Substitutions in a nanobody against a Bacillota transcriptional regulator

The nanobody in this study covers a helical surface on a transcriptional regulator from Bacillota. The surface is rich in acidic side chains, with a tyrosine and a few aliphatic and basic residues among them, so it offers both charge pairing and nonpolar packing. All structures and effects described here come from computation rather than experiment.

Target sequence: MLDSQLHFLLLRCYNNTSRLVSQRTQKVGLLSGQPKILECLLDQDGRTPKELGLMCALDKSTITSLLAKMERQELVRRVTQDSDRRSVRIYLTDLGREKAYQVIEIFHDVDEMALQGLSQEERGALIQSLQSVLKSLEGITHA

Starting nanobody: QVQLQESGGGLVQAGGSLRLSCAASGNISSFLYVGWYRQAPGKEREFVAAILSKGSTYYADSVKGRFTISRDNAKNTVYLQMNSLKPEDTAVYYCASYALKYWGQGTQVTVSS

This is the structural model for those sequences.
């Protein structure tokens, strides 16, 4: 039964939560993929495009295209390193920061909607189990 | 059209407190974002604190634990309570909203050593 298998549940949960997020982020003027980048930069500003691509699970062509559009929308700015003119770091603008905080609130709201059928005890157990799964997966992919 | 007006700035000695106000011409509770920013002479404007429509608050690292942002919907006003002020907090403080389209005129805060 697919609906009792981890890989299928993760796929369906991700796709459904992503749809709910996209519906809400579009109302604040954001395109698909941009919310992930804003969240990553809010966590730690000044990341390189390569670091952003790795953290957001986006390929090189996708991250390049998204960043170019975000720069035109004045959500981010590029800063070139003096010691390496090919090395660029991406920073939030003030507008980008405002949008990033709105994105975090949207993510929180969607998470609450997804969890509404669970007790507080069940939510805690679910989060702990998912954290253990993530730790196992990261140990393999980084090895 | 939204109008924002800051007040409450002034001169205060280090360690002192001030409360800034941002009064809005519209219903402040319907704004998705209200932020406080500051700019010292010769420096770039920097983020200080924000409050979102549902009440979530965010702070720059330099002010966490010393500054508190809050909202009073009845008075249509957002506040910035600034405690344990330092000379480096000296700046013109601005409030902004609506994707940074609307800004107040600014209020001067001067912290003497």
């Amino acid at each position: 039964m697919l609906d009792s298998q981890l890989h299928f549940l993760l796929l369906r949960c991700y796709n459904n939560t992503s749809r709910l997020v996209s519906q809400r982020t579009q109302k604040v003027g954001l395109l698909s993929g941009q919310p992930k980048i804003l969240e990553c930069l809010l966590d730690q500003d000044g990341r390189t495009p390569k670091e952003l691509g790795l953290m957001c699970a986006l390929d090189k062509s996708t991250i390049t295209s998204l960043l170019a559009k975000m720069e035109r929308q004045e959500l981010v700015r590029r800063v070139t390193q003096d010691s390496d003119r090919r090395s660029v770091r991406i920073y939030l603008t003030d507008l980008g920061r405002e949008k990033a905080y709105q994105v975090i609130e949207i993510f929180h709201d969607v998470d609450e909607m997804a969890l509404q059928g669970l007790s507080q005890e069940e939510r805690g157990a679910l989060i702990q189990s998912l954290q253990s799964v993530l730790k196992s997966l990261e140990g393999i992919t980084h090895a | 059209q939204v109008q924002l007006q800051e007040s409450g700035g002034g001169l205060v000695q280090a360690g002192g407190s001030l409360r800034l106000s941002c009064a809005a011409s519209g219903n402040i509770s319907s704004f998705l974002y209200v932020g406080w920013y500051r700019q010292a002479p010769g420096k770039e404007r920097e983020f200080v604190a924000a409050i979102l429509s549902k009440g979530s608050t965010y702070y720059a690292d330099s002010v966490k634990g010393r500054f508190t942002i809050s909202r009073d919907n009845a008075k249509n006003t957002v506040y910035l309570q600034m405690n344990s002020l330092k000379p480096e907090d000296t700046a013109v403080y601005y409030c902004a909203s609506y994707a940074l389209k609307y800004w107040g005129q600014g209020t001067q805060v001067t912290v003497s050593s």

Residues are numbered sequentially along each chain, not by an antibody scheme. In the starting model, the binder's framework places Y37 and R45 against target D94, and F47 against target R97 and Y101. CDR2 covers the target from Y101 to D109, CDR1 meets target E98, and CDR3 reaches target D94, L95 and E98. Each round alters the best design so far, called the reference, and is compared with it.

1. Under Y58→E + A99→G, the interface is predicted to become weaker. In the reference, binder Y58 rests against target Y101, and the backbone of binder A99 hydrogen-bonds to target E98. The variant has no reliable pose. Glutamate brings negative charge toward an acidic surface and glycine may loosen CDR3, so either could be responsible.

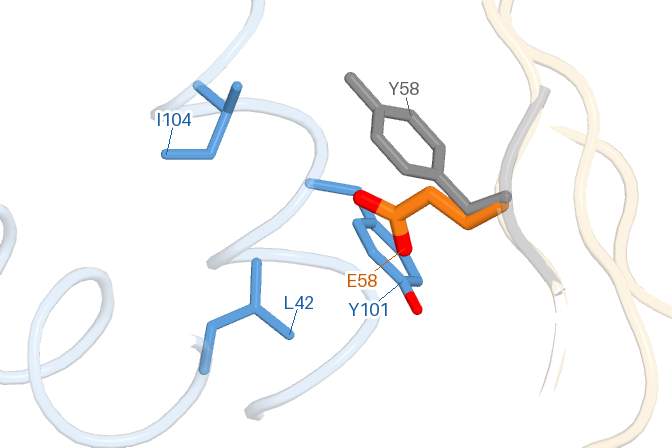
Y58→E overlaid on the reference pose near target L42, Y101 and I104, with the old side chain gray, the new one orange and target residues blue. In every panel, a dashed line is a polar contact in that particular model; the text counts only contacts that most of the models share.

2. For Y33→Q + Y58→W, predicted binding is lower. Binder Y33 lies against target E98 and binder Y58 against target Y101, but their replacements cannot be placed with confidence. Glutamine gives up a flat ring, while tryptophan may be too bulky for its site. The two effects cannot be separated.

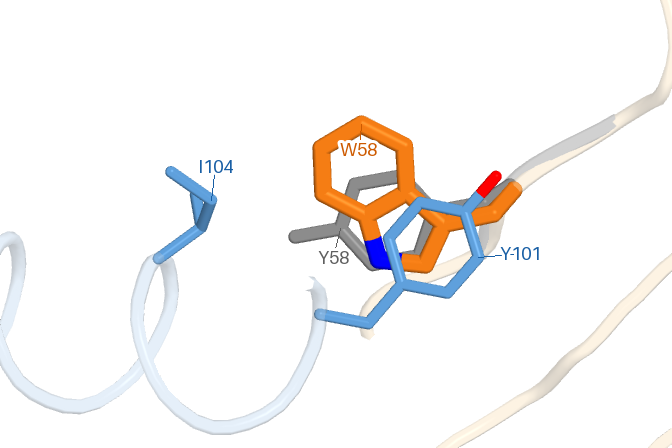
Y58→W overlaid on the reference pose beside target Y101 and I104.

3. Y58→F versus the reference: weaker, by prediction. Phenylalanine keeps the ring that meets target Y101 and loses only the hydroxyl, yet the model finds no dependable binding arrangement. No hydrogen bond to the target is seen for that hydroxyl, so the contacts leave the loss unexplained.

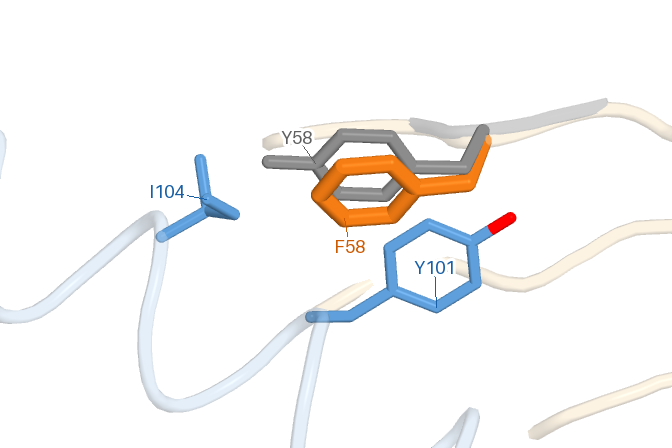
Y58→F on the reference pose, with target Y101 and I104.

4. The binder with L52→Y + L100→K is predicted to underperform the reference. Binder L52 nestles among target Y101, Q102 and E105, while binder L100 sits against target D94 and L95. The new pose is uncertain. A larger ring could crowd the first site, and a charged chain could fit the second poorly.

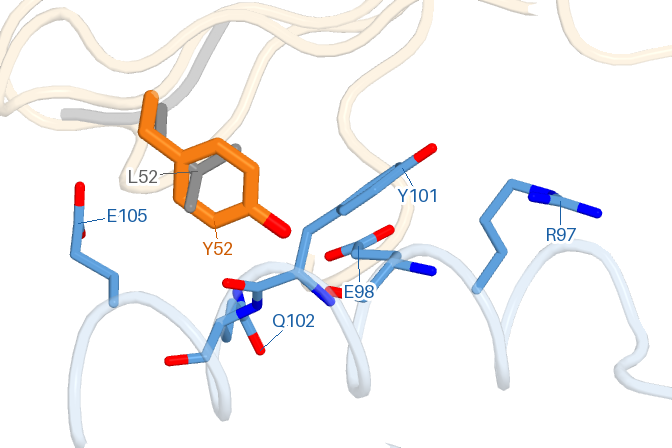
L52→Y on the reference pose, near target Y101, Q102 and E105.

5. L52→N sends predicted affinity down. Asparagine is close to leucine in size but polar, and the variant does not settle convincingly on the target. The likely lesson is that binder position 52 needs nonpolar surface to lay against target Y101 and the carbon stems of Q102 and E105.

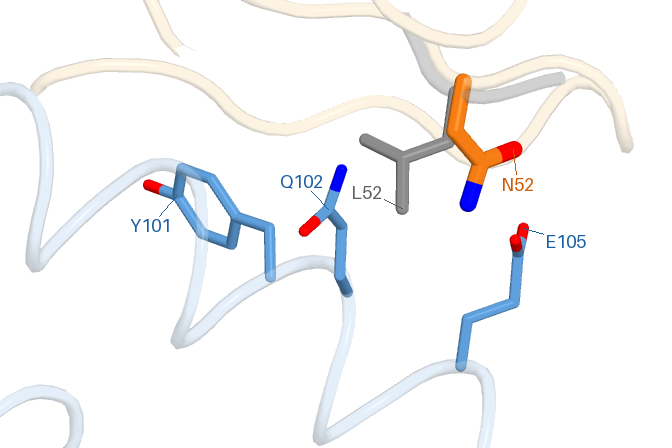
L52→N overlaid on the reference pose among target Y101, Q102 and E105.

6. With L100→S in place, the binder is expected to bind worse. Binder L100 contacts target D94 and L95 and makes a backbone hydrogen bond to target E98. Serine could in principle keep that bond, but no trustworthy pose emerges, which suggests that the leucine side chain itself matters.

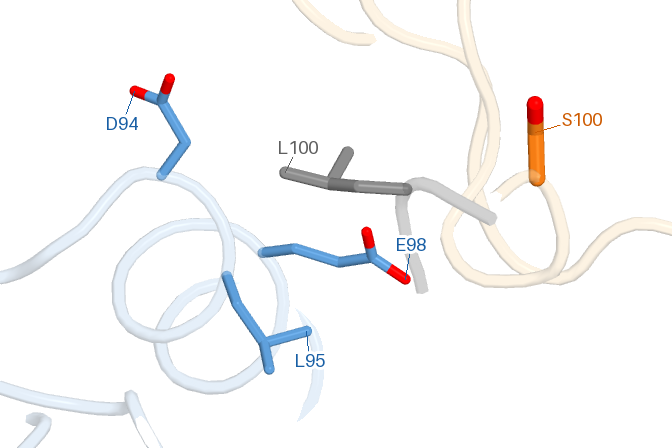
L100→S on the reference pose, beside target D94, L95 and E98.

7. Under Y33→H + L100→W, the modelled interface becomes weaker, and the new contacts remain unresolved. Histidine offers target E98 a smaller, more polar ring, and tryptophan may overfill the space beside target D94 and L95. Neither can be blamed alone. The starting design is still the reference.

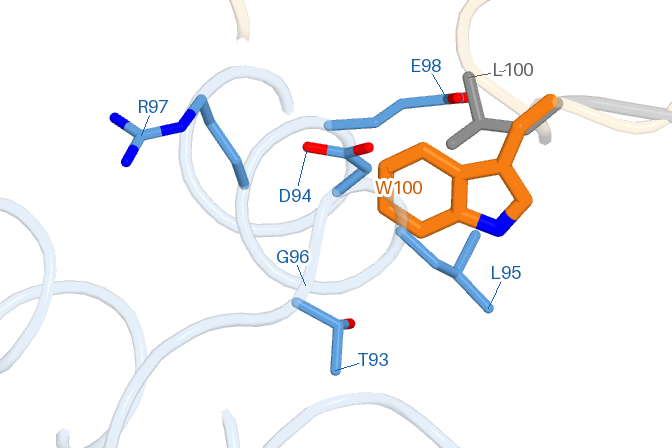
L100→W on the reference pose, along target residues T93 to E98.

8. For L32→Q + S53→G, predicted binding is higher. Binder L32 only grazes target V28 and Q102, and Q32 keeps just the light contact with Q102. Binder S53 brushes target E105, whereas G53 makes no lasting contact. These contacts do not explain the gain. Glutamine may suit an exposed edge, or glycine may ease the CDR2 turn. Both substitutions enter the reference.

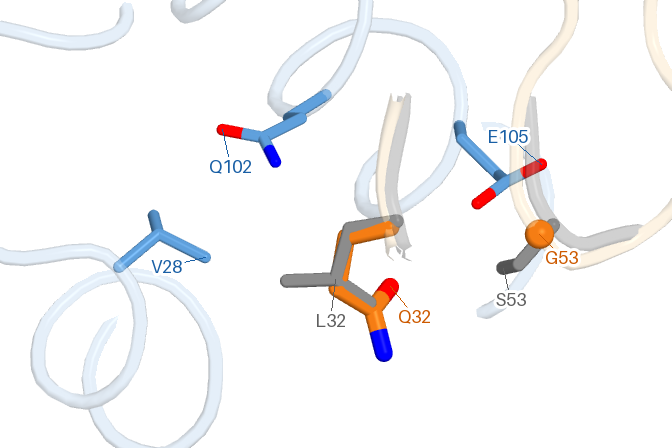
L32→Q + S53→G with target V28, Q102 and E105.

9. A50→W + K54→T versus the new reference: far weaker in the prediction. The small binder A50 fits against target Y101, while binder K54 lies along target E105 and forms a salt bridge with D109. The variant cannot be positioned reliably. Tryptophan plausibly collides with the target's tyrosine, and threonine cannot supply the charge for the bridge.

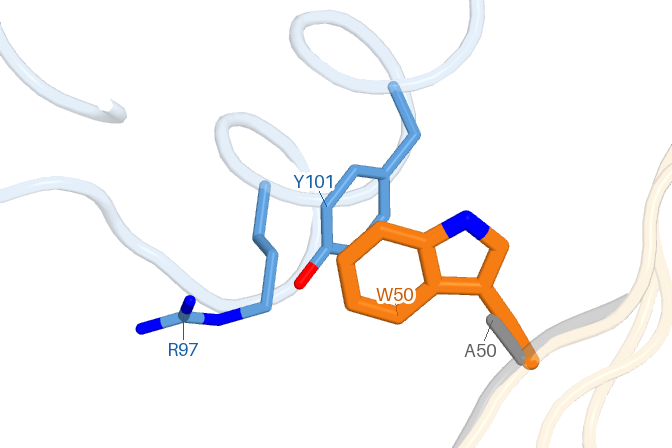
A50→W overlaid on the reference pose beside target R97 and Y101.

10. The binder with L100→K is predicted to underperform the reference by a wide margin. This time the substitution from round 4 stands alone, and again no clear pose results. Lysine might seem a good partner for target D94 and E98, but it probably cannot replace the branched, nonpolar contact with target L95.

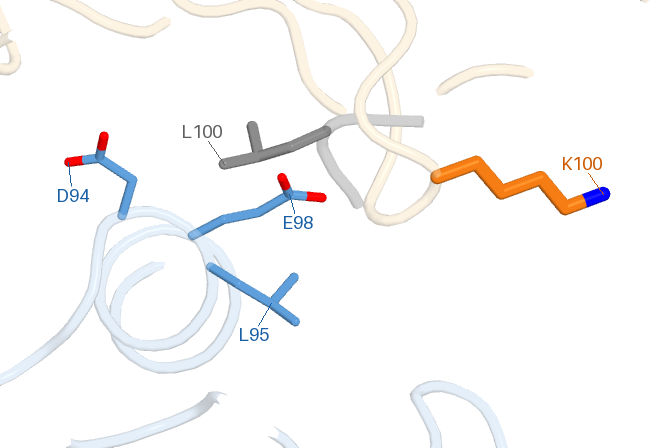
L100→K on the reference pose, with target D94, L95 and E98.

11. K54→L sends predicted affinity sharply down. Leucine has hydrocarbon that could lie along target E105, but it has no charge to pair with target D109, and the binder's placement becomes uncertain. This single change points to the salt bridge as an important part of what lysine provides.

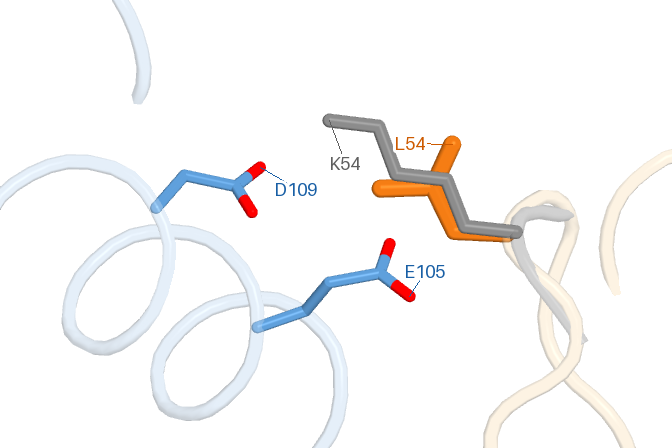
K54→L on the reference pose, near target E105 and D109.

12. With L52→E + K54→Y in place, the binder is expected to bind much worse. Binder L52 touches target Y101 and E105 in this reference, and binder K54 pairs with target D109. With no secure pose for the variant, the reason is an inference: adding an acid and removing a base probably sets CDR2 against the target's negative charge.

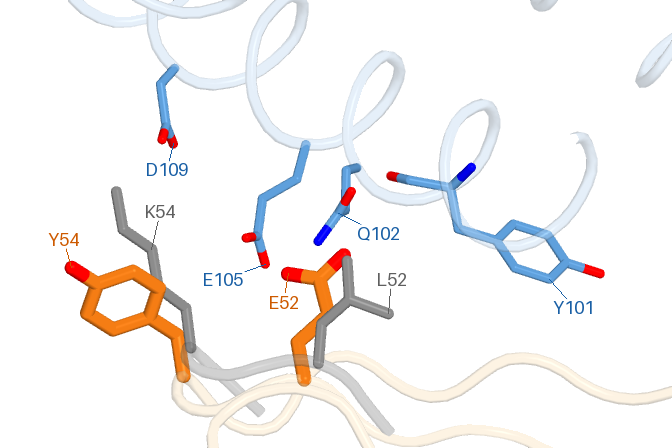
L52→E + K54→Y on the reference pose, with target Y101, Q102, E105 and D109.

13. Under Y33→F, the interface is predicted to become far weaker. The ring that lies against target E98 is retained, yet the complex is no longer modelled with confidence. Packing alone does not explain so large a loss. The hydroxyl may suit the polar surroundings or help support the binder's loops.

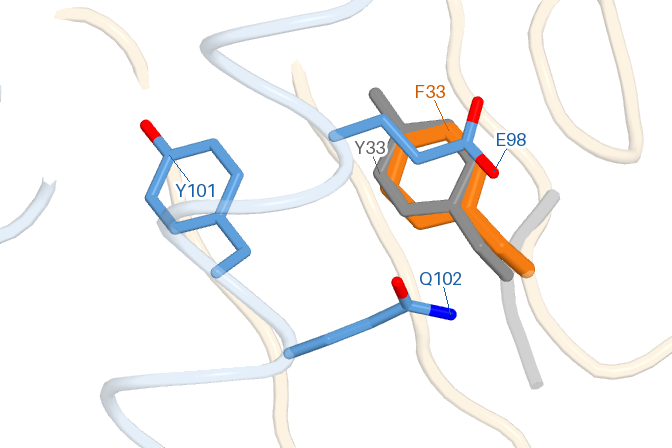
Y33→F beside target E98, Y101 and Q102.

14. For Y98→D, computed binding is higher. Binder position 98 makes only glancing contact with target E98, both before and after. An acid beside another acid would normally be unfavorable, so the contacts do not account for the result, though an effect on the shape of CDR3 is possible. The substitution is carried forward.

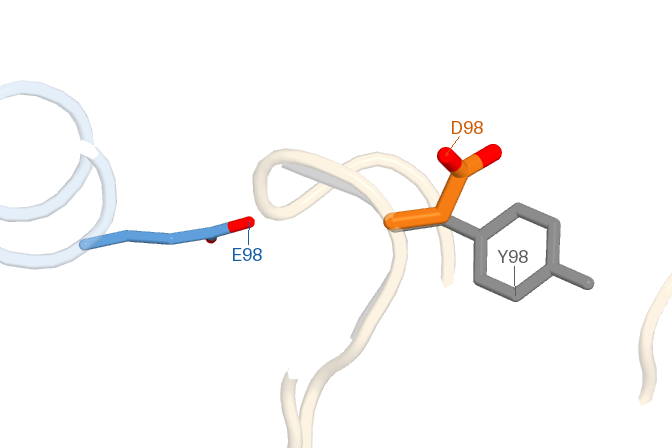
Binder Y98→D next to target E98.

15. K101→G versus the reference: much weaker, as modelled. Binder K101 has no persistent contact with the target, yet the glycine variant lacks a well-defined pose. The cause may be indirect, such as a more flexible CDR3 or the loss of a positive charge from a binder facing an acidic surface.

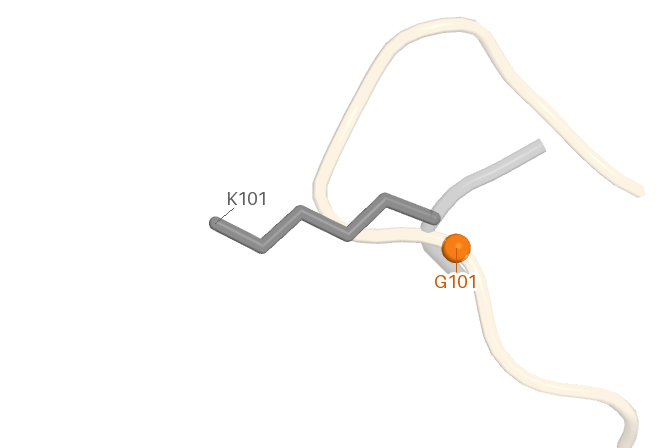
Binder K101→G on the reference pose, with no target residue close enough to draw.

16. The binder with L100→P is predicted to fall far short of the reference, and its position on the target is unclear. Proline lacks a backbone NH and restricts the loop's shape. It could therefore disrupt the backbone hydrogen bond to target E98 as well as the packing against target D94 and L95.

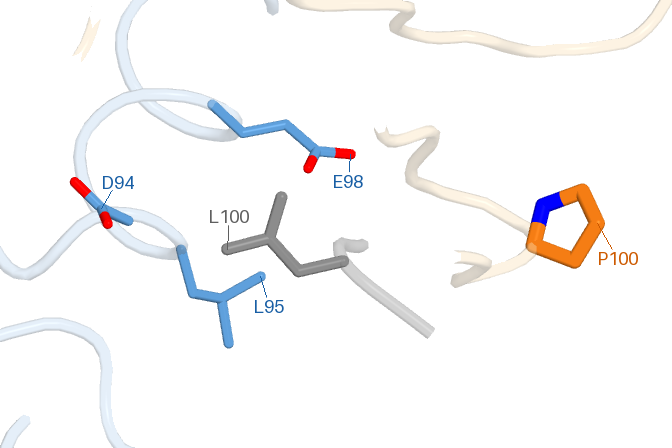
L100→P overlaid on the reference pose near target D94, L95 and E98.

17. Y58→F + A99→N sends predicted affinity up. Binder F58 keeps the contact with target Y101 and also reaches I104. Binder N99 preserves the backbone hydrogen bond to target E98 and adds a hydrogen bond to target K99. It is tempting to credit asparagine, since Y58→F alone loses in round 3, but the reference has changed since then and neither substitution is isolated here. Both are kept.

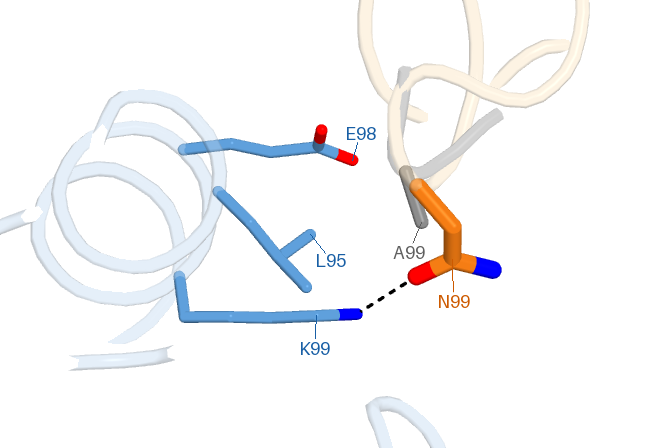
Binder A99→N with target L95, E98 and K99.

The best design overall carries L32→Q + S53→G + Y58→F + Y98→D + A99→N. It is predicted to bind far better than the starting nanobody, and its interface is modelled with confidence.

Final nanobody: QVQLQESGGGLVQAGGSLRLSCAASGNISSFQYVGWYRQAPGKEREFVAAILGKGSTFYADSVKGRFTISRDNAKNTVYLQMNSLKPEDTAVYYCASDNLKYWGQGTQVTVSS

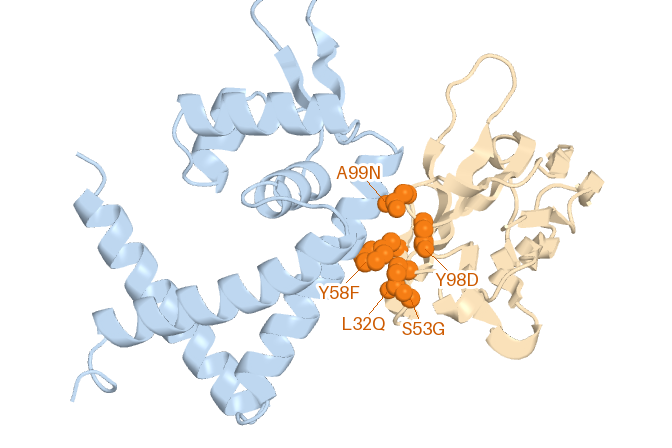
The whole final complex, with the target pale blue, the binder pale orange and side chains that differ from the start as orange spheres.

The predictions favor a binder that combines close packing with positive charges at both ends of the target's helical patch. Binder R45 pairs with target D94, and binder K54 with target D109. Between them, the preferred side chains are tyrosine at binder position 33 and leucine at 52 and 100. Binder Y37 and F47 add packing, and binder S56 hydrogen-bonds to target E105 in the final model, although these three, like R45, are never varied.

At binder position 58, the predictions favor a six-membered aromatic ring against target Y101, with phenylalanine succeeding in a design that also has binder N99 reaching target K99. The other gains come from lightly contacting binder positions: Q32 with G53, and D98 despite its closeness to target E98.

The predictions disfavor removing the charge of binder K54, the hydroxyl of binder Y33 or the side chain of binder K101. They also disfavor asparagine at binder position 52, and serine, lysine or proline at 100. Larger rings at binder positions 50, 52, 58 and 100, and acids at 52 and 58, deserve caution too, though each appears only alongside a second substitution.